Target, a GNAT family N-acetyltransferase from Alteromonadales: MPSNFIDEAFVVPTSLDTEHFHFRMLEESIAALDFEAVMSSQKRLQGVFGLGSKWPKVDMTLAENVESLKIHQQEFRSRKAFAYSVFNNSKTKCLGSVYIDPSQSHDYDCDVYLWIRDDSLALDNALYGAVLSWLSSDWPFSNIVFPGRSISWLAWNAALKAG

Starting nanobody, numbered sequentially along its chain: QVQLVESGGGLVQAGGSLRLSCAASRSIDDSYDLGWYRQAPGKQRELVADISSTGRTYYADSVKGRFTIARDNAKNTAYLQMNSLKPEDTAVYYCNAEFPYKPYRLLWGQGTQVTVSS

Structure prediction before any mutation:
């Protein structure tokens, strides 16, 4: 693992507006909107991060979600990992989240995970494309991987075991 | 890197008991849940029991009243006490550690076989 996830000189964006999406730091202040998005989609999101993920549990509470958002906010501020909430352009509805983590693989600079809520599934490919474009053009990354998207979960897990 | 190691599996007659252990190779600083999954031949892996860092538990309906999960945070170990075992409980049992704030980050053990004979 590199000792420096992100170049100290890089100014990490706290927000971004695109054609379909508003991205902002994933933080406690939007916990109710995030929780609503997650739990409205609870059944489909089960396993979105591969086999063995229990998230989101059928009985997940708002308080548990708040604690998760606090940790993401703390990681963002300390430059350890960067999670964003995805909103519609009017900023009234949480559509999903994006997580930009140091890669678990020496072959990549970062691992990127994302999800979109059930009633906005038509925008899923647009979200993936927007995030890929953003990270490729504006961030100091050369090799970006999207586990479950640019590589299947099966192939990703096999690569991590080998390496 | 933290590794999870399961132990305590084996062959037991129906009605018997086994105690599985899942030990992390070192302390994990972040909050995490420890859980047990099982996978029988030809079936999908299923969640059996889970225990949060604060001791909150979950049990699958098929094992409620028969299985008990516990953890010893000082030893970074989870235990699954399995009583009143049935042939349907035969499976490879896997433990995992899941980080609720990073659901894409999972640690898995290699599994331990439990076989319940009739």
């Amino acid at each position: 693992m590199p000792s420096n996830f992100i170049d100290e000189a890089f100014v990490v964006p706290t927000s971004l507006d695109t054609e379909h999406f508003h991205f902002r730091m994933l933080e406690e202040s939007i916990a109710a909107l995030d929780f609503e998005a997650v739990m409205s989609s609870q059944k489909r999101l089960q396993g979105v991060f591969g086999l063995g993920s229990k998230w989101p549990k059928v009985d997940m509470t708002l308080a548990e979600n708040v604690e998760s958002l606090k940790i993401h906010q703390q990681e963002f501020r300390s430059r350890k990992a960067f999670a964003y909430s995805v909103f519609n352009n009017s900023k009234t509805k949480c559509l999903g989240s994006v997580y930009i983590d140091p890669s678990q693989s020496h072959d990549y600079d970062c691992d990127v995970y994302l999800w979109i809520r059930d009633d906005s599934l038509a925008l899923d490919n647009a979200l993936y494309g927007a995030v890929l474009s953003w990270l490729s053009s504006d961030w100091p990354f050369s090799n970006i991987v999207f586990p479950g998207r640019s590589i299947s979960w099966l192939a990703w897990n096999a690569a991590l075991k080998a390496g | 890197q933290v590794q999870l190691v399961e132990s305590g599996g084996g062959l037991v007659q129906a009605g018997g008991s086994l105690r599985l252990s899942c030990a992390a190779s070192r302390s994990i600083d972040d909050s995490y849940d420890l859980g047990w999954y099982r996978q029988a031949p030809g079936k999908q892996r299923e969640l059996v029991a889970d225990i949060s860092s604060t001791g909150r538990t979950y049990y699958a309906d098929s094992v409620k009243g028969r299985f008990t999960i516990a953890r010893d945070n000082a030893k970074n170990t989870a235990y699954l006490q399995m009583n009143s075992l049935k042939p349907e409980d035969t499976a490879v049992y896997y433990c995992n550690a899941e980080f609720p704030y990073k659901p894409y980050r999972l640690l898995w053990g290699q599994g331990t076989q439990v076989t319940v004979s009739s």

The site on the target comprised a loop from Phe49 to Lys57, a helical face from Glu64 to Glu75, and strand residues Tyr99, Asp101 and Tyr113. The nanobody met it mainly through CDR3, supported by the other CDRs and the framework. All structures and binding changes were computed, and none was measured in the laboratory. Each candidate was made from, and compared with, the best design so far, termed the parent.

The first candidate combined S53Y in CDR2, where the serine had no steady contact, with Y101F in CDR3, where the tyrosine lay against target Ser68, Ile71 and His72. The modelled interaction became stronger, and both substitutions were kept. Phe101 added contacts with target Glu67 and Ser68, while Tyr53 found no steady partner. The ring may have sat better on the helix, although neither substitution was tested alone.

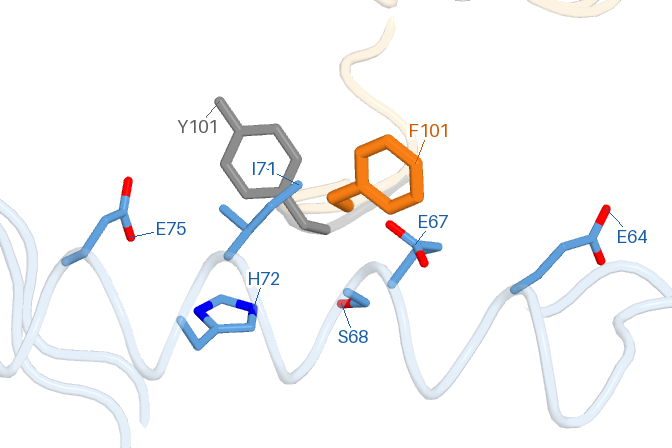
Y101F beside target Ser68, Ile71 and His72, with the old side chain gray, the new one orange and target residues blue. Each close-up shows one of several predicted models, with close polar atoms joined by dashes; the discussion ignores those that don't recur across predictions.

P103L and Y104D altered the middle of CDR3. Pro103 rested on target Phe49 and Trp55, while Tyr104 contacted target Phe49, Tyr99 and Tyr113 and hydrogen-bonded to Asp101. Predicted affinity fell sharply, and no reliable binding mode emerged. An aspartate would forfeit the aromatic packing and could repel target Asp101.

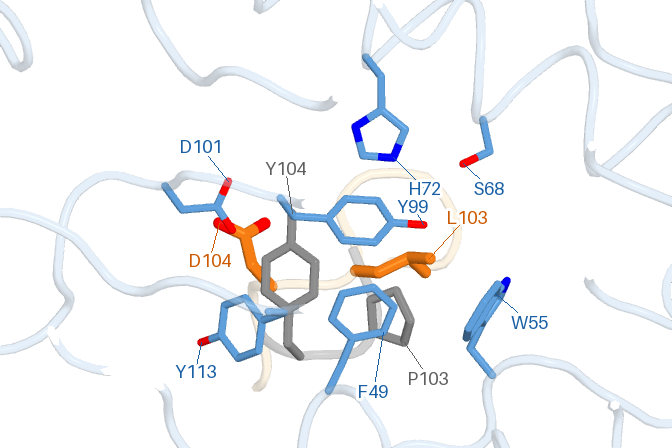
Y104D and P103L with target Phe49, Trp55, Tyr99 and Asp101.

D33F replaced a CDR1 aspartate salt-bridged to target Lys57, and N96T a CDR3 asparagine that grazed target Gly52 and Lys54. The modelled interaction was far weaker, with the nanobody's placement uncertain. Loss of the charge pair was one plausible cause.

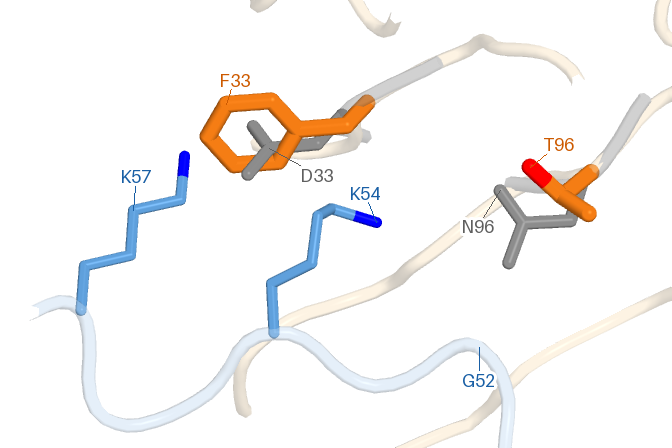
D33F and N96T, overlaid on the parent's pose, near target Gly52, Lys54 and Lys57.

R56L removed a CDR2 salt bridge to target Asp59, while Y104V took the ring from the target's aromatic cluster. Predicted affinity was much lower, and the complex could not be modelled with confidence. Valine was probably too small to span that cluster.

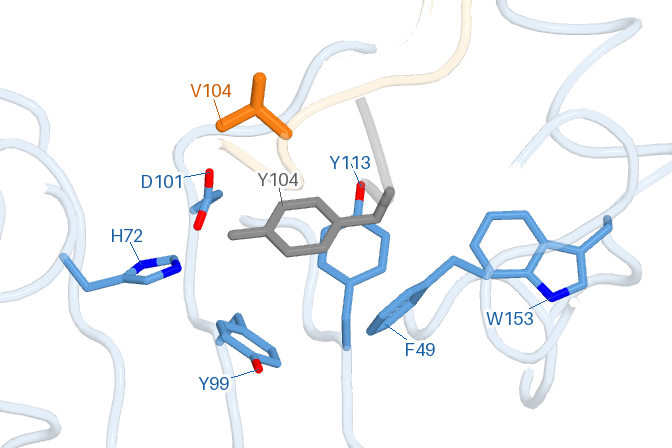
Y104V, overlaid on the parent's pose, among target Phe49, Tyr99 and Tyr113.

R56N and Y104F revisited those positions, removing the same salt bridge and the hydroxyl directed at target Asp101. The modelled interaction weakened. Phe104 retained the aromatic packing but lost the hydrogen bond, and Asn56 made no steady contact. The milder loss suggested that the ring mattered, with the hydroxyl perhaps adding to it.

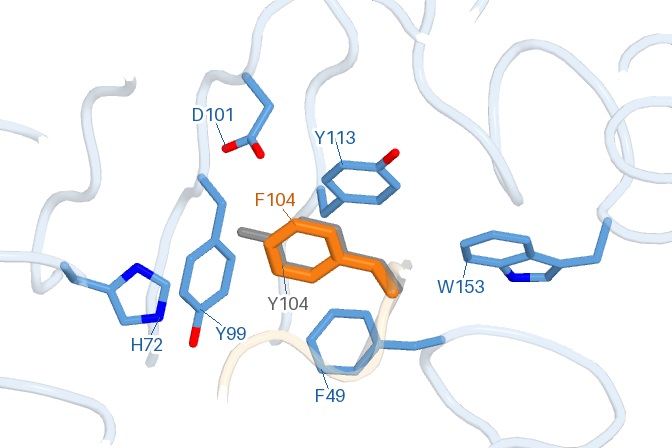
Y104F with target Phe49, Tyr99, Asp101 and Tyr113.

Two CDR3 substitutions followed: K102Y, at a lysine paired with target Glu75 and Asp101, and L106T, at a leucine lying on target Gly52 and Ser53. Predicted affinity dropped steeply, leaving no credible arrangement of the complex. Either the lost charge or the reduced nonpolar surface could have been responsible.

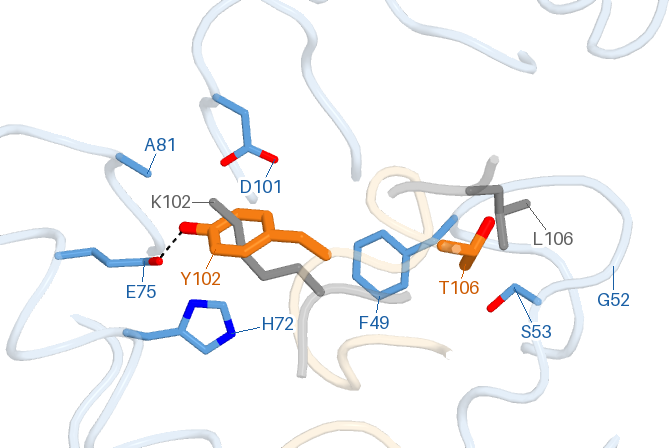
K102Y and L106T with target Gly52, Ser53, Glu75 and Asp101.

P103L was then paired with R105V, changing the proline on target Phe49 and Trp55 and a CDR3 arginine salt-bridged to target Asp101. The modelled interaction was much weaker, without a dependable pose. Both P103L candidates had now fared this way, hinting that proline's rigidity shaped the loop.

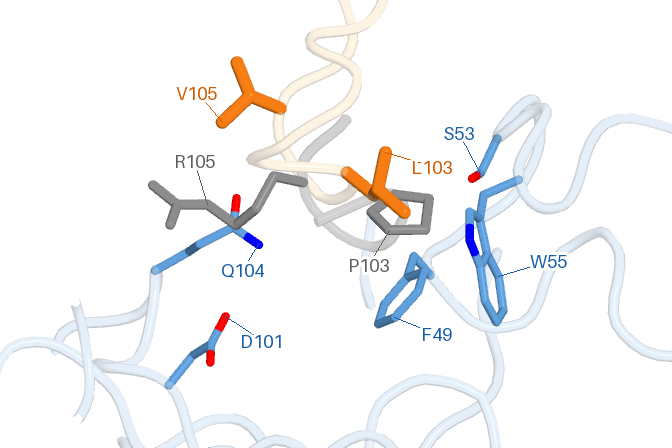
P103L and R105V with target Phe49, Trp55 and Asp101.

R105L replaced the same arginine, alongside P100V at a CDR3 proline that only brushed target Trp55. Predicted affinity rose, and this candidate became the parent. Leu105 packed against target Gln104, Val100 had no steady contact, and binder Asn96 gained a hydrogen bond to target Lys54. The arginine's salt bridge thus appeared dispensable, which cast further suspicion on P103L in the preceding candidate.

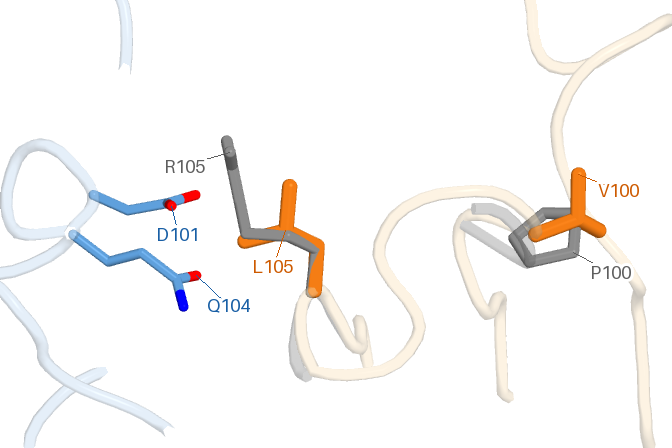
R105L and P100V with target Asp101 and Gln104.

In CDR2, D50E lengthened an aspartate paired with target Lys54 and Lys57, and R56S removed an arginine then paired with target Asp59 and Glu64. A large fall in predicted affinity followed. Glu50 held Lys57 but lost Lys54, and Ser56 had no steady partner. The longer acid may have been poorly positioned for Lys54.

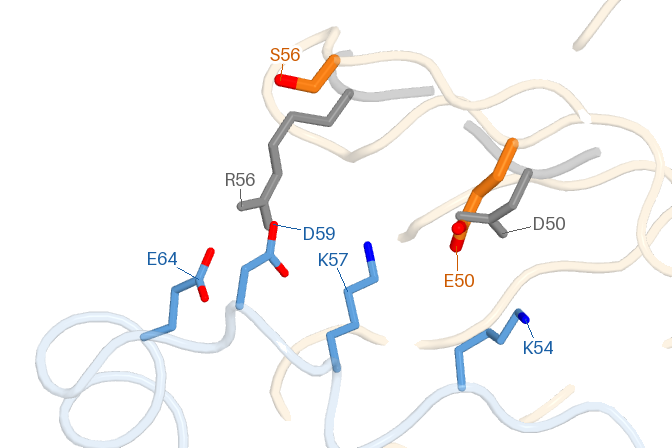
D50E and R56S with target Lys54, Lys57, Asp59 and Glu64.

R56S was next combined with E98Q in CDR3, where the glutamate formed a salt bridge with target Lys54 and hydrogen bonds with Ser53 and the loop backbone. The modelled interaction grew stronger, and both substitutions were carried forward. Gln98 gave up the salt bridge but still bonded to target Ser53 and the Lys54 backbone. Ser56 again had no steady contact, while binder Tyr53 and Phe101 now reached target Glu64. Hydrogen bonding apparently sufficed at position 98, and D50E became the likelier cause of the previous loss.

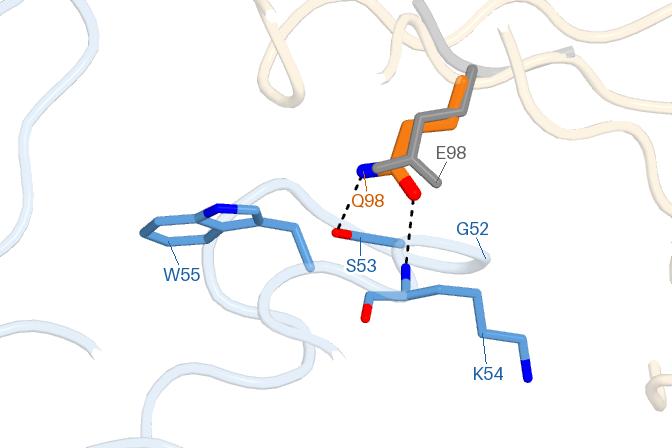
E98Q beside target Gly52, Ser53, Lys54 and Trp55.

S52T changed a CDR2 serine at the fringe of target Lys57, and F101Y restored the hydroxyl to the ring on the target helix. Predicted affinity was essentially unchanged, so the parent was retained. Thr52 remained peripheral, and Tyr101 still covered target Glu67, Ser68 and Ile71, suggesting that either ring suited this surface.

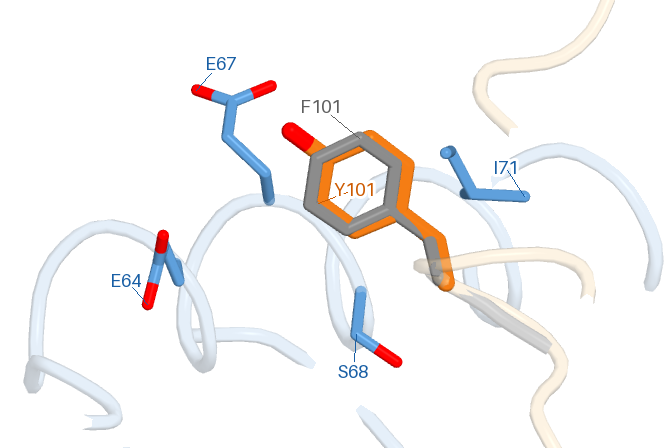
F101Y against target Glu64, Glu67, Ser68 and Ile71.

P103V replaced the proline on target Phe49 and Trp55, and L105T a leucine by then only skimming target Asp101, Gln104 and Tyr113. The modelled interaction was weaker. Val103 touched the same two rings, whereas Thr105 had no steady contact. A looser loop or the loss of leucine's slight contacts might have explained the decline.

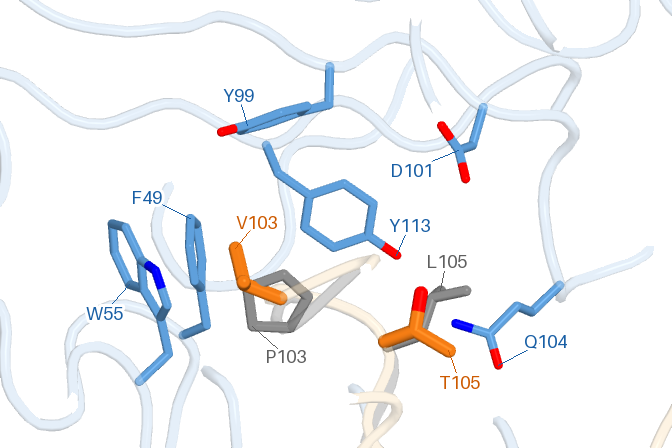
P103V and L105T with target Phe49, Trp55 and Gln104.

Y53N and Y58K changed two CDR2 tyrosines, the former hydrogen-bonded to target Glu64 and the latter without a steady partner. Predicted affinity stayed about level, and neither was adopted. Asn53 bonded to target Lys57 instead, and Lys58 made no steady contact. One polar contact may simply have replaced another.

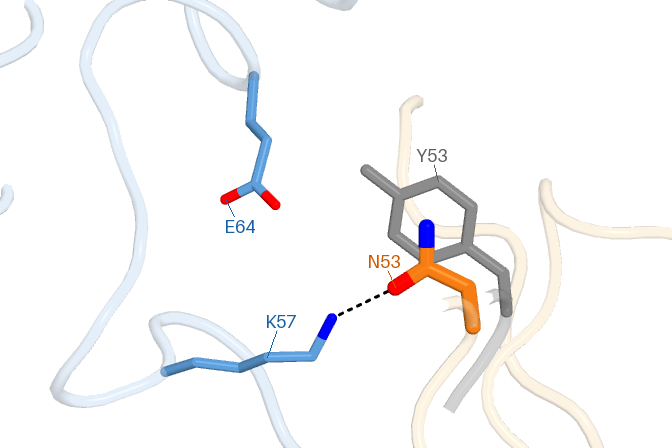
Y53N with target Lys57 and Glu64.

D33Y exchanged the aspartate paired with target Lys57, while L107M altered a CDR3 leucine marginally touching target Gln104. Predicted affinity was lower. Tyr33 packed on target Lys54 and Lys57 and hydrogen-bonded to the latter, but Met107 had no steady contact, and framework Tyr37 lost its bond to target Gly52. The added packing seemingly did not repay these losses and the missing charge.

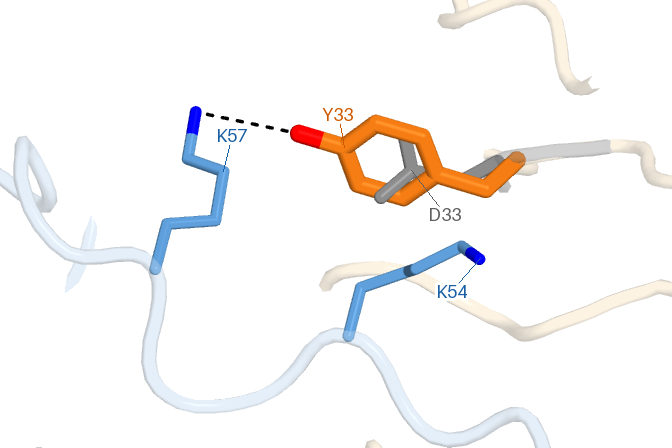
D33Y with target Lys54 and Lys57.

D33E lengthened that same acid, and Y104K replaced the tyrosine in the target's aromatic cluster. The modelled interaction weakened greatly. Glu33 preserved its salt bridge and Lys104 formed one with target Asp101, but position 104 lost target His72 and Tyr113, and binder Phe101 lost its packing on Ser68 and Ile71. A charge pair was apparently a poor replacement for the ring.

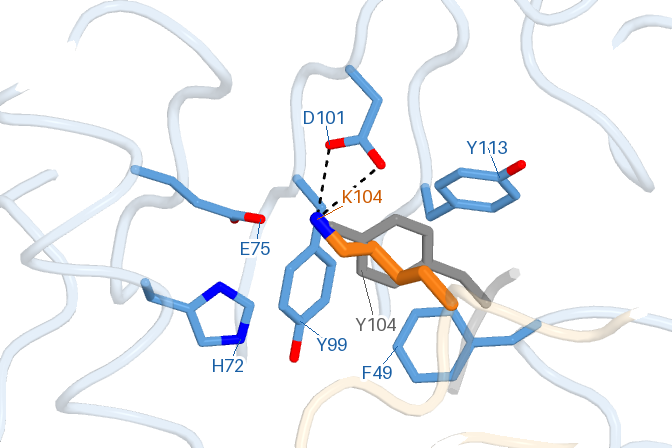
Y104K with target Phe49, Tyr99, Asp101 and Tyr113.

D33R reversed the charge facing target Lys57, and F101Q removed the ring from the target helix. Predicted affinity was far lower, and no trustworthy pose remained. Charge repulsion and lost packing were both plausible causes.

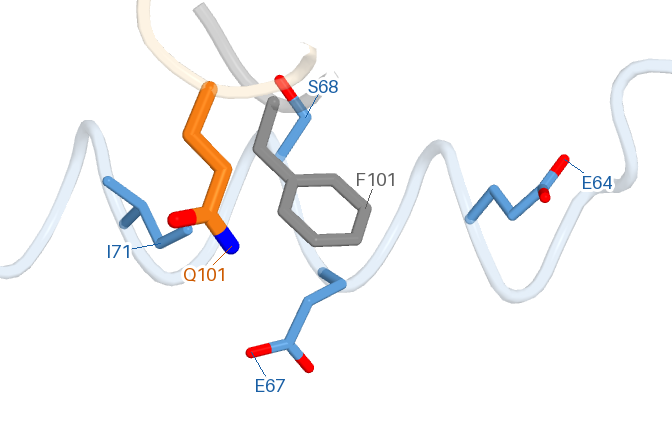
F101Q, overlaid on the parent's pose, near target Glu64, Glu67, Ser68 and Ile71.

The best design carried S53Y, R56S, E98Q, P100V, Y101F and R105L, with a confidently modelled interface and a much higher predicted affinity than the start.

Its sequence was: QVQLVESGGGLVQAGGSLRLSCAASRSIDDSYDLGWYRQAPGKQRELVADISYTGSTYYADSVKGRFTIARDNAKNTAYLQMNSLKPEDTAVYYCNAQFVFKPYLLLWGQGTQVTVSS

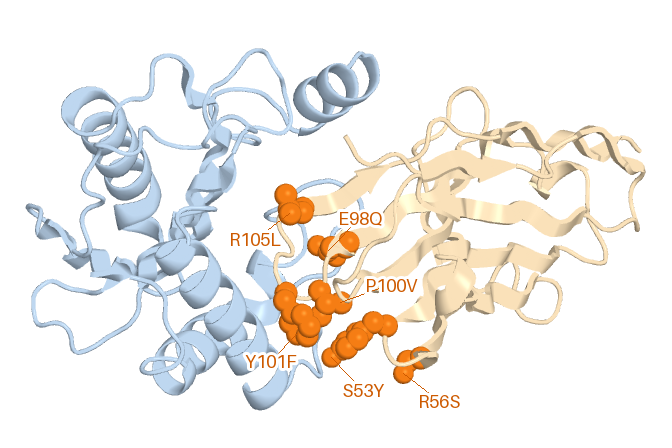
The final complex, with the target pale blue, the binder pale orange and side chains differing from the start as orange spheres.

Since substitutions came in pairs, individual preferences remained inferences. The predictions favored a CDR3 with an aromatic ring at 101 on the target helix, lysine at 102 between target Glu75 and Asp101, proline at 103 on target Phe49 and Trp55, and tyrosine at 104 joining the aromatic cluster to target Asp101. Along the target's loop, they favored aspartates at binder positions 33 and 50 facing the lysines, a hydrogen-bonding glutamine at 98 and leucine at 106, backed by framework Tyr37, Arg45 and Trp108. The binder's arginines at 56 and 105 were dispensable, and positions 52, 53 and 58 appeared tolerant. The changes to avoid were removing the ring at 101 or 104, replacing Pro103, lengthening Asp50, and giving up the charge at 33 or 102.